# Substitutions in a nanobody against gamma-glutamylcyclotransferase

The target is a bacterial gamma-glutamylcyclotransferase.

Target sequence: MKYFAYGSNMSVARLQERVPGAIPKGLFTLKGHSLKFHKVSNDGSGKCDCQFTGNCKDDVFGALFEIQEEDEAKLDRFEGYVHGYDKKTVTVSNCKDESFKAIMYFATKTDPSLQPYSWYMHHVIYGATEIGVPDDYLEFLRSVKCIDDPNTKREKRELAIYGSDTVDPIENL

Starting nanobody, numbered sequentially rather than by an antibody scheme: DVQLQESGGGLVQAGGSLRLSCAASGSTLSNFLVGWWRQAPGKEREFVARISRTGKLTLADSVKGRFTISIDSAENTLALQMNRLKPEDTAVYYCFALRGSGYWGQGTQVTVSS

Here is the predicted structure of the unmutated complex.
């Protein structure tokens, strides 16, 4: 089955910590949706949401993965720590006009006043750079206002998967 | 676009070694996340090893200490050195590169006899 990741799980390293068997399929686009950072999270920050707009000029870029049925249960459990997500099936396409149905998580609780933590945006930008989103989309992601997480232990734990603080894909952040 | 071609597969006795090579054309591999996946008959394709765009190496637990992954930038090739091979390592091995799109080689058969 296919899984469309548009947030922190675009990072292969981050996703494989939860779903080691995930097979990356590369960059795909979901039309009629807009990326927001307004999903309510237990840690007091905003997380990514892929909001339906119905506007054909609205695109969300993301990573497509092939996963097993048992991997979906792992994703559901992992996403359970981030309250306010549900699932739907969407159709995503690439620049070669290949289209696939995929599951994606979307926000059920939103607050537009929330801002993402800087470590969360690090995962998003790292993954987006890795799959090669368009330069203007990457510039948009880099322009998103973020806040420092007061829990510095959580920040260190979250970023540890990228090694000794060297993160070339976002070196210009 | 990048085109990937694997070589170096074959038949080997348990405890033996093989070196797989993946030649890339069309783009330099240094700009990609690169790696190896494998698929045994009747099983799903599974992760073996990768090199991130920052040069971080990650190996599957099943191959740690036995396999080594590297890039030769001068030859634009990805290599997988496989030592102390087990019958369980029998599979088709696929080269993979990711940037924009995901690109797969055709695969090379590795057979480890007991």
């Amino acid at each position: 089955m296919k899984y469309f990741a548009y947030g922190s799980n675009m990072s292969v390293a981050r996703l494989q910590e939860r779903v080691p068997g995930a097979i990356p399929k590369g960059l795909f686009t979901l039309k009629g949706h807009s990326l927001k950072f307004h999903k309510v999270s237990n840690d007091g920050s905003g997380k990514c949401d892929c909001q339906f707009t119905g506007n054909c000029k609205d695109d969300v870029f993301g990573a497509l993965f092939e996963i097993q049925e048992e991997d979906e249960a792992k994703l559901d459990r992992f996403e359970g720590y981030v309250h306010g997500y549900d699932k739907k099936t969407v159709t995503v396409s690439n620049c070669k006009d290949e289209s696939f149905k995929a599951i994606m998580y979307f926000a059920t609780k939103t607050d537009p006043s929330l801002q993402p933590y800087s470590w969360y945006m690090h995962h998003v930008i790292y993954g987006a750079t890795e799959i090669g989103v368009p330069d203007d989309y990457l510039e948009f992601l880099r322009s998103v206002k973020c806040i420092d997480d007061p829990n510095t232990k959580r920040e260190k734990r979250e970023l540890a998967i990228y090694g000794s603080d060297t993160v070339d894909p976002i070196e210009n952040l | 676009d990048v085109q990937l071609q694997e070589s170096g597969g074959g038949l080997v006795q348990a405890g033996g070694s093989l070196r797989l090579s993946c030649a890339a054309s069309g783009s330099t591999l240094s700009n990609f996340l690169v790696g190896w996946w494998r698929q045994a008959p009747g099983k799903e394709r599974e992760f073996v090893a990768r090199i991130s765009r920052t040069g971080k190496l990650t190996l599957a637990d099943s191959v740690k200490g036995r396999f080594t992954i590297s890039i030769d930038s001068a030859e634009n090739t990805l290599a997988l050195q496989m030592n102390r091979l087990k019958p369980e390592d029998t599979a088709v091995y696929y080269c993979f590169a990711l940037r924009g799109s995901g690109y797969w080689g055709q695969g090379t058969q590795v057979t480890v006899s007991s």

All structures and binding outcomes here are computer predictions, not measurements.

## S101F

The candidate with S101F, in the nanobody's CDR3, is a far better predicted binder than the starting design. Ser101 only grazes the target's Gly26, whereas Phe101 lies against Asn94, Cys95 and Lys96, where a target strand runs into a loop. The large ring probably buries surface that serine cannot reach. This candidate becomes the running best.

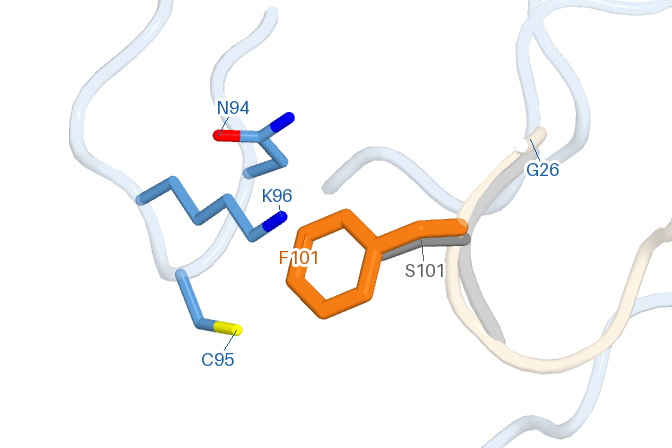
S101F beside Gly26, Asn94, Cys95 and Lys96, with the old side chain gray, the new one orange and target residues blue. Only one of the repeated predictions is pictured each time, with dashes for its possible hydrogen bonds; the text follows the consensus of the predictions, so the two can differ.

## T54N

T54N, in CDR2, gives a worse predicted binder than the running best. Thr54 brushes the target's Tyr126 and Asp168, and Asn54 sits just as loosely near Tyr126, Val167 and Pro169. The nanobody's Ser52 even gains a hydrogen bond to Tyr126, so the contacts do not explain the decline. Thr54 stays.

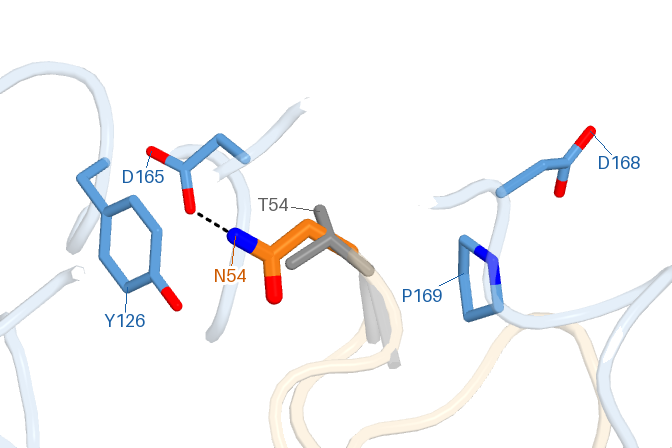
T54N with the target's Tyr126, Asp165, Asp168 and Pro169.

## L33M/G102R

Combining L33M in CDR1 with G102R in CDR3 makes a far worse predicted binder. In the running best, Leu33 rests against the target's Val12 and Glu130, and Gly102 skims Lys25 and Gly26. The candidate cannot be placed reliably on the target, so its contacts are unknown. Arginine might crowd or repel Lys25, and flexible methionine might fit less snugly than leucine, but the pair cannot separate these possibilities. Both substitutions are dropped.

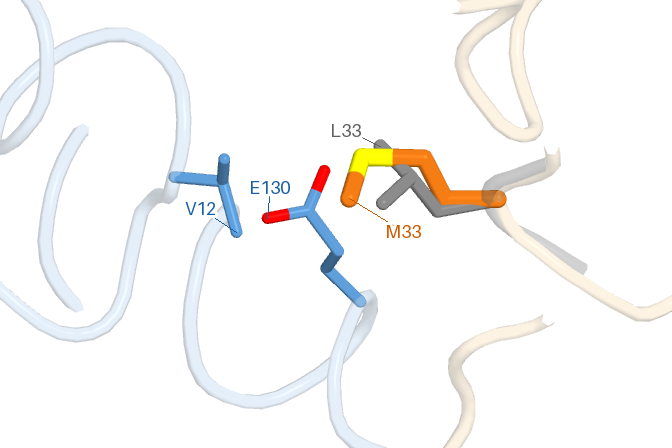
L33M near the target's Val12 and Glu130, with the candidate overlaid on the earlier pose.

## F32N/L57K

With F32N in CDR1 and L57K in CDR2, the nanobody is a better predicted binder. Neither position touches the target consistently, before or after, so direct contacts offer no explanation. Both substitutions replace a hydrophobic side chain with a polar one and may act indirectly, but neither can be credited alone. The pair joins S101F in the running best.

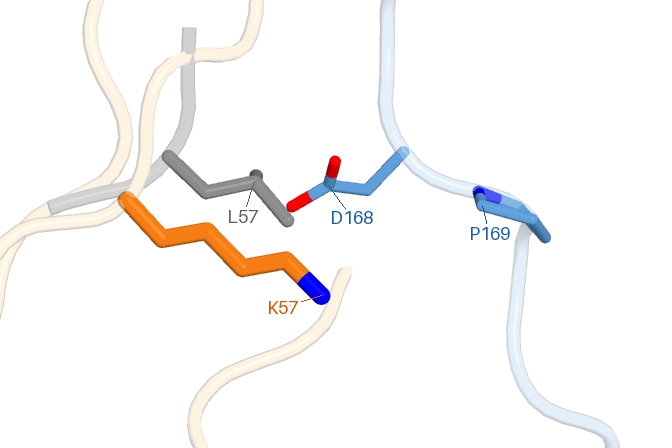
L57K with the target's Asp168 and Pro169.

## L98H

A far worse predicted binder results from L98H in CDR3. Leu98 nestles against Glu130 and Ile131 on a target helix, and with histidine there the model finds no dependable binding arrangement. The likely reason is that a flat, polar ring is a poor replacement for a branched hydrocarbon beside Ile131. Leu98 is retained.

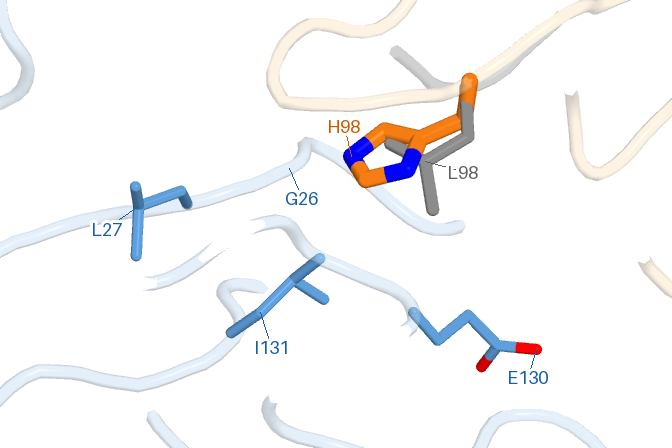
L98H overlaid on the earlier pose, with the target's Gly26, Leu27, Glu130 and Ile131.

## T54R

The CDR2 substitution T54R leaves an about equally good predicted binder. Thr54 has only glancing contact with the target's Tyr126 and Thr166, while Arg54 reaches Asp165 and Asp168 and forms a salt bridge with the latter. The nanobody also gains hydrogen bonds from Ser52 to Asp165 and from Tyr103 to Lys96.

Extra polar contacts need not pay, since the groups involved must give up water and freedom of movement. Those costs may cancel the benefit here, and the running best keeps threonine.

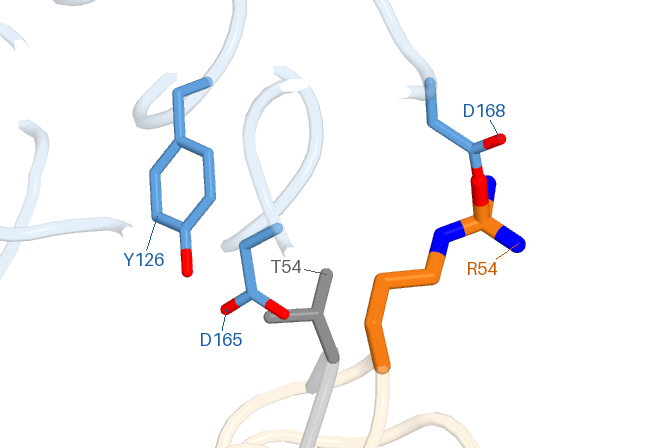
T54R with the target's Tyr126, Asp165 and Asp168.

## R50F

Introducing R50F in CDR2 yields a worse predicted binder. Arg50 touches the target's Val12 and hydrogen-bonds to Gln16 on the same helix. Phe50 covers Val12 and Ala13, but its ring cannot form that bond. The added nonpolar contact apparently does not make up for the lost polar one, and Arg50 remains.

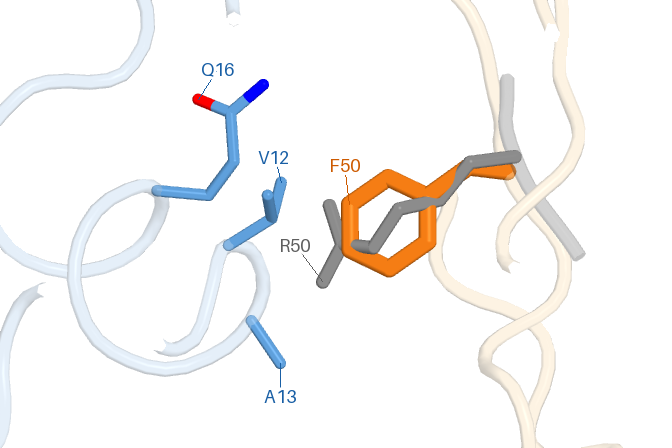
R50F facing the target's Val12, Ala13 and Gln16.

## G102K

The candidate carrying G102K in CDR3 is a far worse predicted binder. Gly102 lightly touches the target's Lys25, and the lysine version has no trustworthy placement. A long, positive side chain may lack room against this strand or be repelled by Lys25. This suggests that G102R could account for the earlier result with L33M/G102R, although it does not clear L33M. The substitution is discarded.

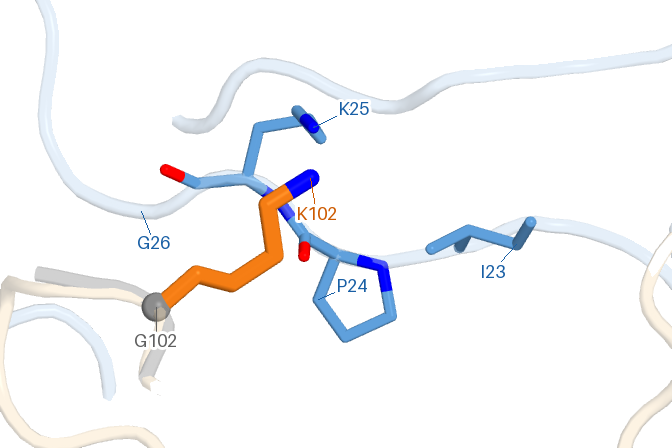
G102K superimposed on the earlier pose, beside the target's Ile23, Pro24, Lys25 and Gly26.

## R53F

R53F, in CDR2, makes the nanobody a better predicted binder. Arg53 lies against the target's Thr129 and Glu130. Phe53 keeps both contacts and adds Tyr126, one turn back along the helix. Despite the negative charge of Glu130, this patch seems to reward a broad ring next to the tyrosine more than a positive side chain. Phe53 enters the running best.

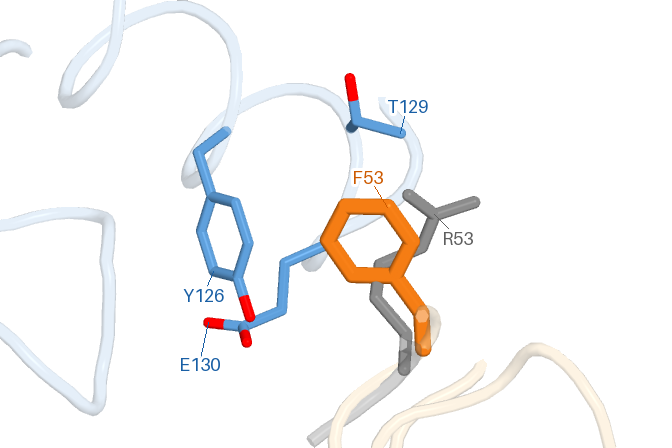
R53F against the target's Tyr126, Thr129 and Glu130.

## L33G

Removing a CDR1 side chain through L33G produces a worse predicted binder. Leu33 bridges the target's Val12 and Glu130, but Gly33 has no lasting contact, and the nanobody settles into a different position. Its Leu98 now meets Val12 and Pro24, and its Arg99 hydrogen-bonds to the backbone of Thr129. These gains do not compensate, which suggests that the leucine helps seat the nanobody. Leu33 is kept.

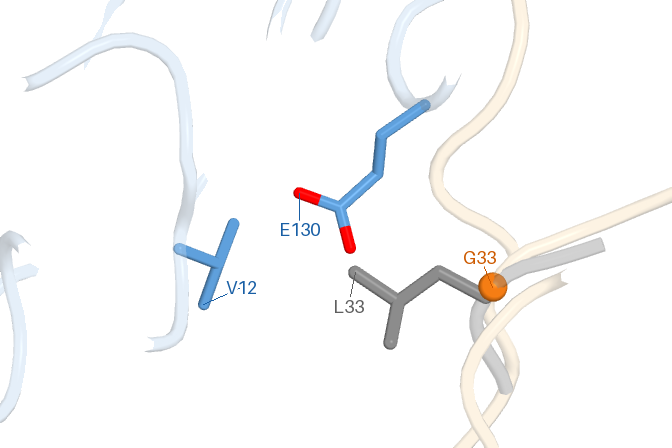
L33G with the target's Val12 and Glu130.

## G102A

With G102A in CDR3, the candidate is a better predicted binder. Gly102 only skims the target's Lys25 and Gly26, whereas Ala102 sits firmly against Lys25. The nanobody's Gly100 also picks up a backbone-to-backbone hydrogen bond with Ile131, one that is present in the starting design too. A methyl group probably fills a small gap and steadies the loop without the length or charge of lysine. The running best takes on Ala102.

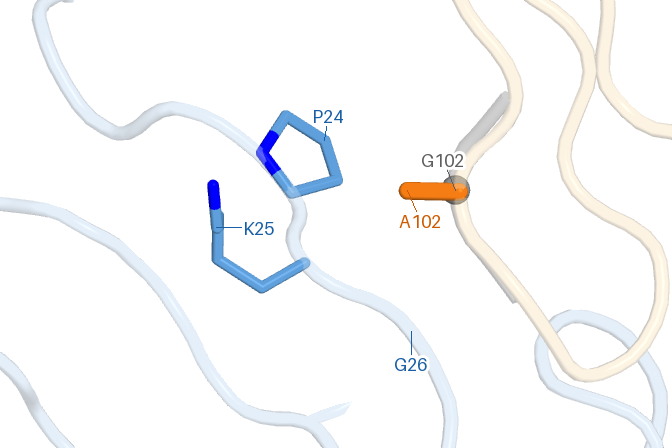
G102A beside the target's Pro24, Lys25 and Gly26.

## F53L

A worse predicted binder comes from F53L in CDR2. Leu53 still meets the target's Thr129 and Glu130 but loses the contact that Phe53 makes with Tyr126. Hydrophobicity alone therefore seems insufficient, and the reach or flat face of the ring is likely to matter. Phe53 stays.

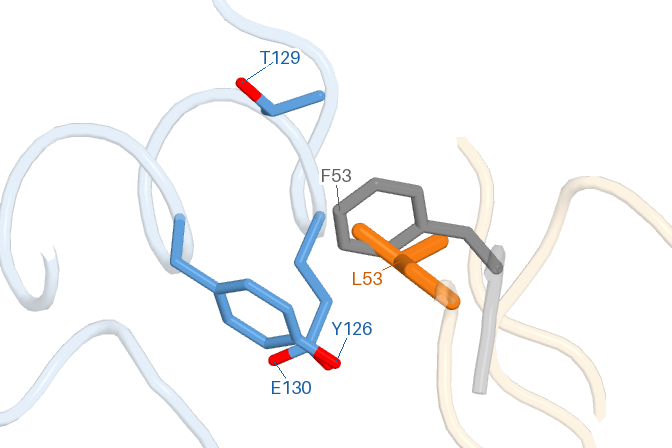
F53L with the target's Tyr126, Thr129 and Glu130.

## F53N

At the same position, F53N gives a worse predicted binder than the running best. The small, polar Asn53 only brushes the target's Tyr126, Thr129 and Glu130, all of which Phe53 covers. A contact gained between the nanobody's Arg50 and Val12 does not offset this. Of the side chains tried here, only phenylalanine sits closely against Tyr126, which plausibly explains its advantage, and it is retained.

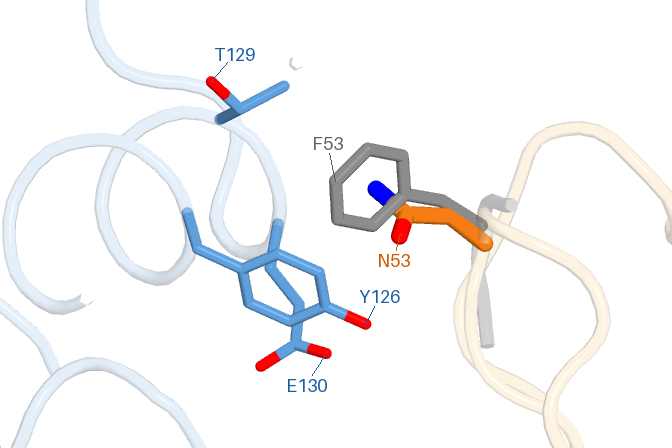
F53N with the target's Tyr126, Thr129 and Glu130.

## A102K

A102K, in CDR3, turns the running best into a far worse predicted binder. Ala102 fits against the target's Lys25, but with lysine the model cannot settle on a complex. Every candidate with a long, positive residue here behaves this way, though size and charge cannot be told apart as causes. Ala102 remains.

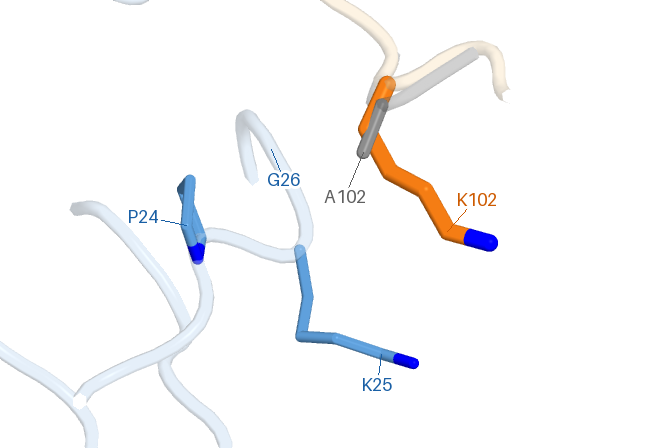
A102K laid over the earlier pose, near the target's Pro24, Lys25 and Gly26.

## G100E

The candidate with G100E in CDR3 is neither a better nor a worse predicted binder to any clear degree. Like Gly100, Glu100 forms backbone-to-backbone hydrogen bonds with the target's Leu27 and Ile131, and it also leans against Leu27. Meanwhile, the nanobody's Phe47 loses contact with Gln16, and its Leu98 with Glu130 and Ile131. The gain and losses may balance, and the running best keeps glycine.

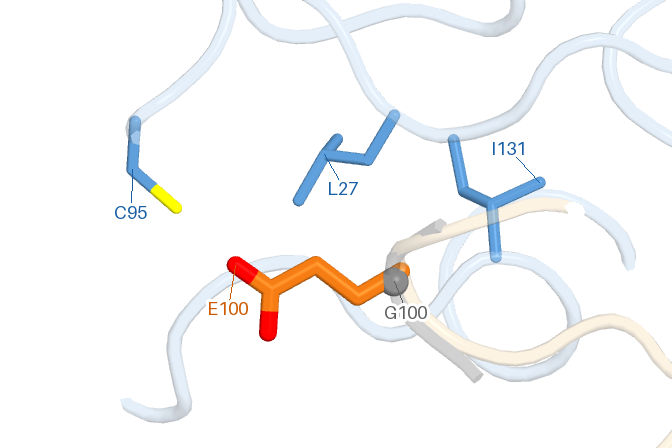
G100E among the target's Leu27, Cys95 and Ile131.

## S52K

Making S52K in CDR2 leads to a far worse predicted binder. Ser52 only just reaches the target's Tyr126, yet with lysine the nanobody has no reliable position on the target. The contacts do not show why, though a much longer side chain may not fit there. Ser52 is kept.

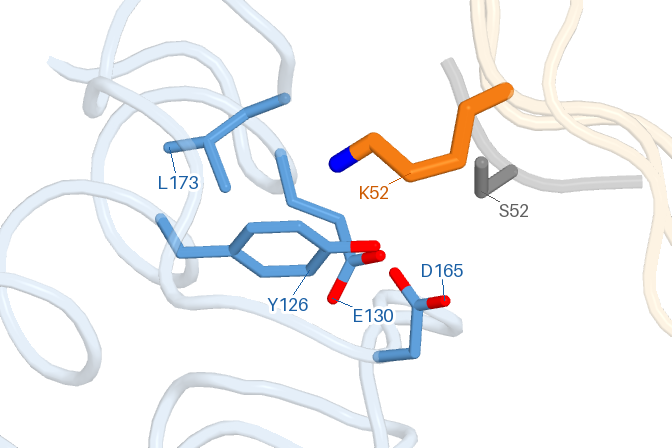
S52K overlaid on the earlier pose, with the target's Tyr126, Glu130, Asp165 and Leu173.

## What the predictions favor against this target

The best design overall carries F32N/R53F/L57K/S101F/G102A. It is a far better predicted binder than the starting nanobody, and its interface is modelled with confidence.

Final sequence: DVQLQESGGGLVQAGGSLRLSCAASGSTLSNNLVGWWRQAPGKEREFVARISFTGKKTLADSVKGRFTISIDSAENTLALQMNRLKPEDTAVYYCFALRGFAYWGQGTQVTVSS

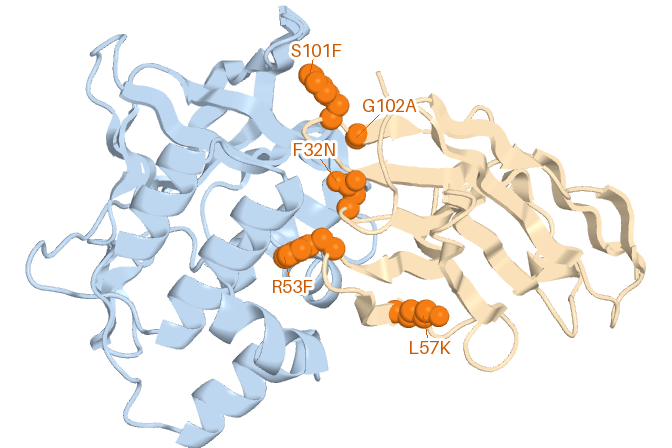
The whole final complex, with the target pale blue, the nanobody pale orange and the side chains that differ from the start as orange spheres.

The predictions favor aromatic rings at two nanobody positions: Phe101 against the target's Asn94, Cys95 and Lys96, and Phe53 across Tyr126, Thr129 and Glu130. They favor leucine at position 33, against Val12 and Glu130, and at position 98, against Glu130 and Ile131. Position 50 does better with arginine, which can hydrogen-bond to Gln16, and position 102 with a small alanine against Lys25. Asn32 and Lys57 are favored as a pair, for reasons the contacts leave open.

Position 100 contributes backbone hydrogen bonds to Leu27 and Ile131 with either glycine or glutamate, and position 54 accepts threonine or arginine about equally. Other nanobody contacts are untested: Trp37 and Phe96 on the target's Pro24, Trp104 on Ile23, Glu44 on Gln68, Phe47 on Gln16, and Lys56 on Ile161, Tyr162 and Asp165.

The predictions argue most strongly against lysine at positions 52 and 102, probably arginine at 102 as well, and histidine at 98. They also disfavor glycine at 33, phenylalanine at 50, asparagine at 54, and giving up the ring at 53.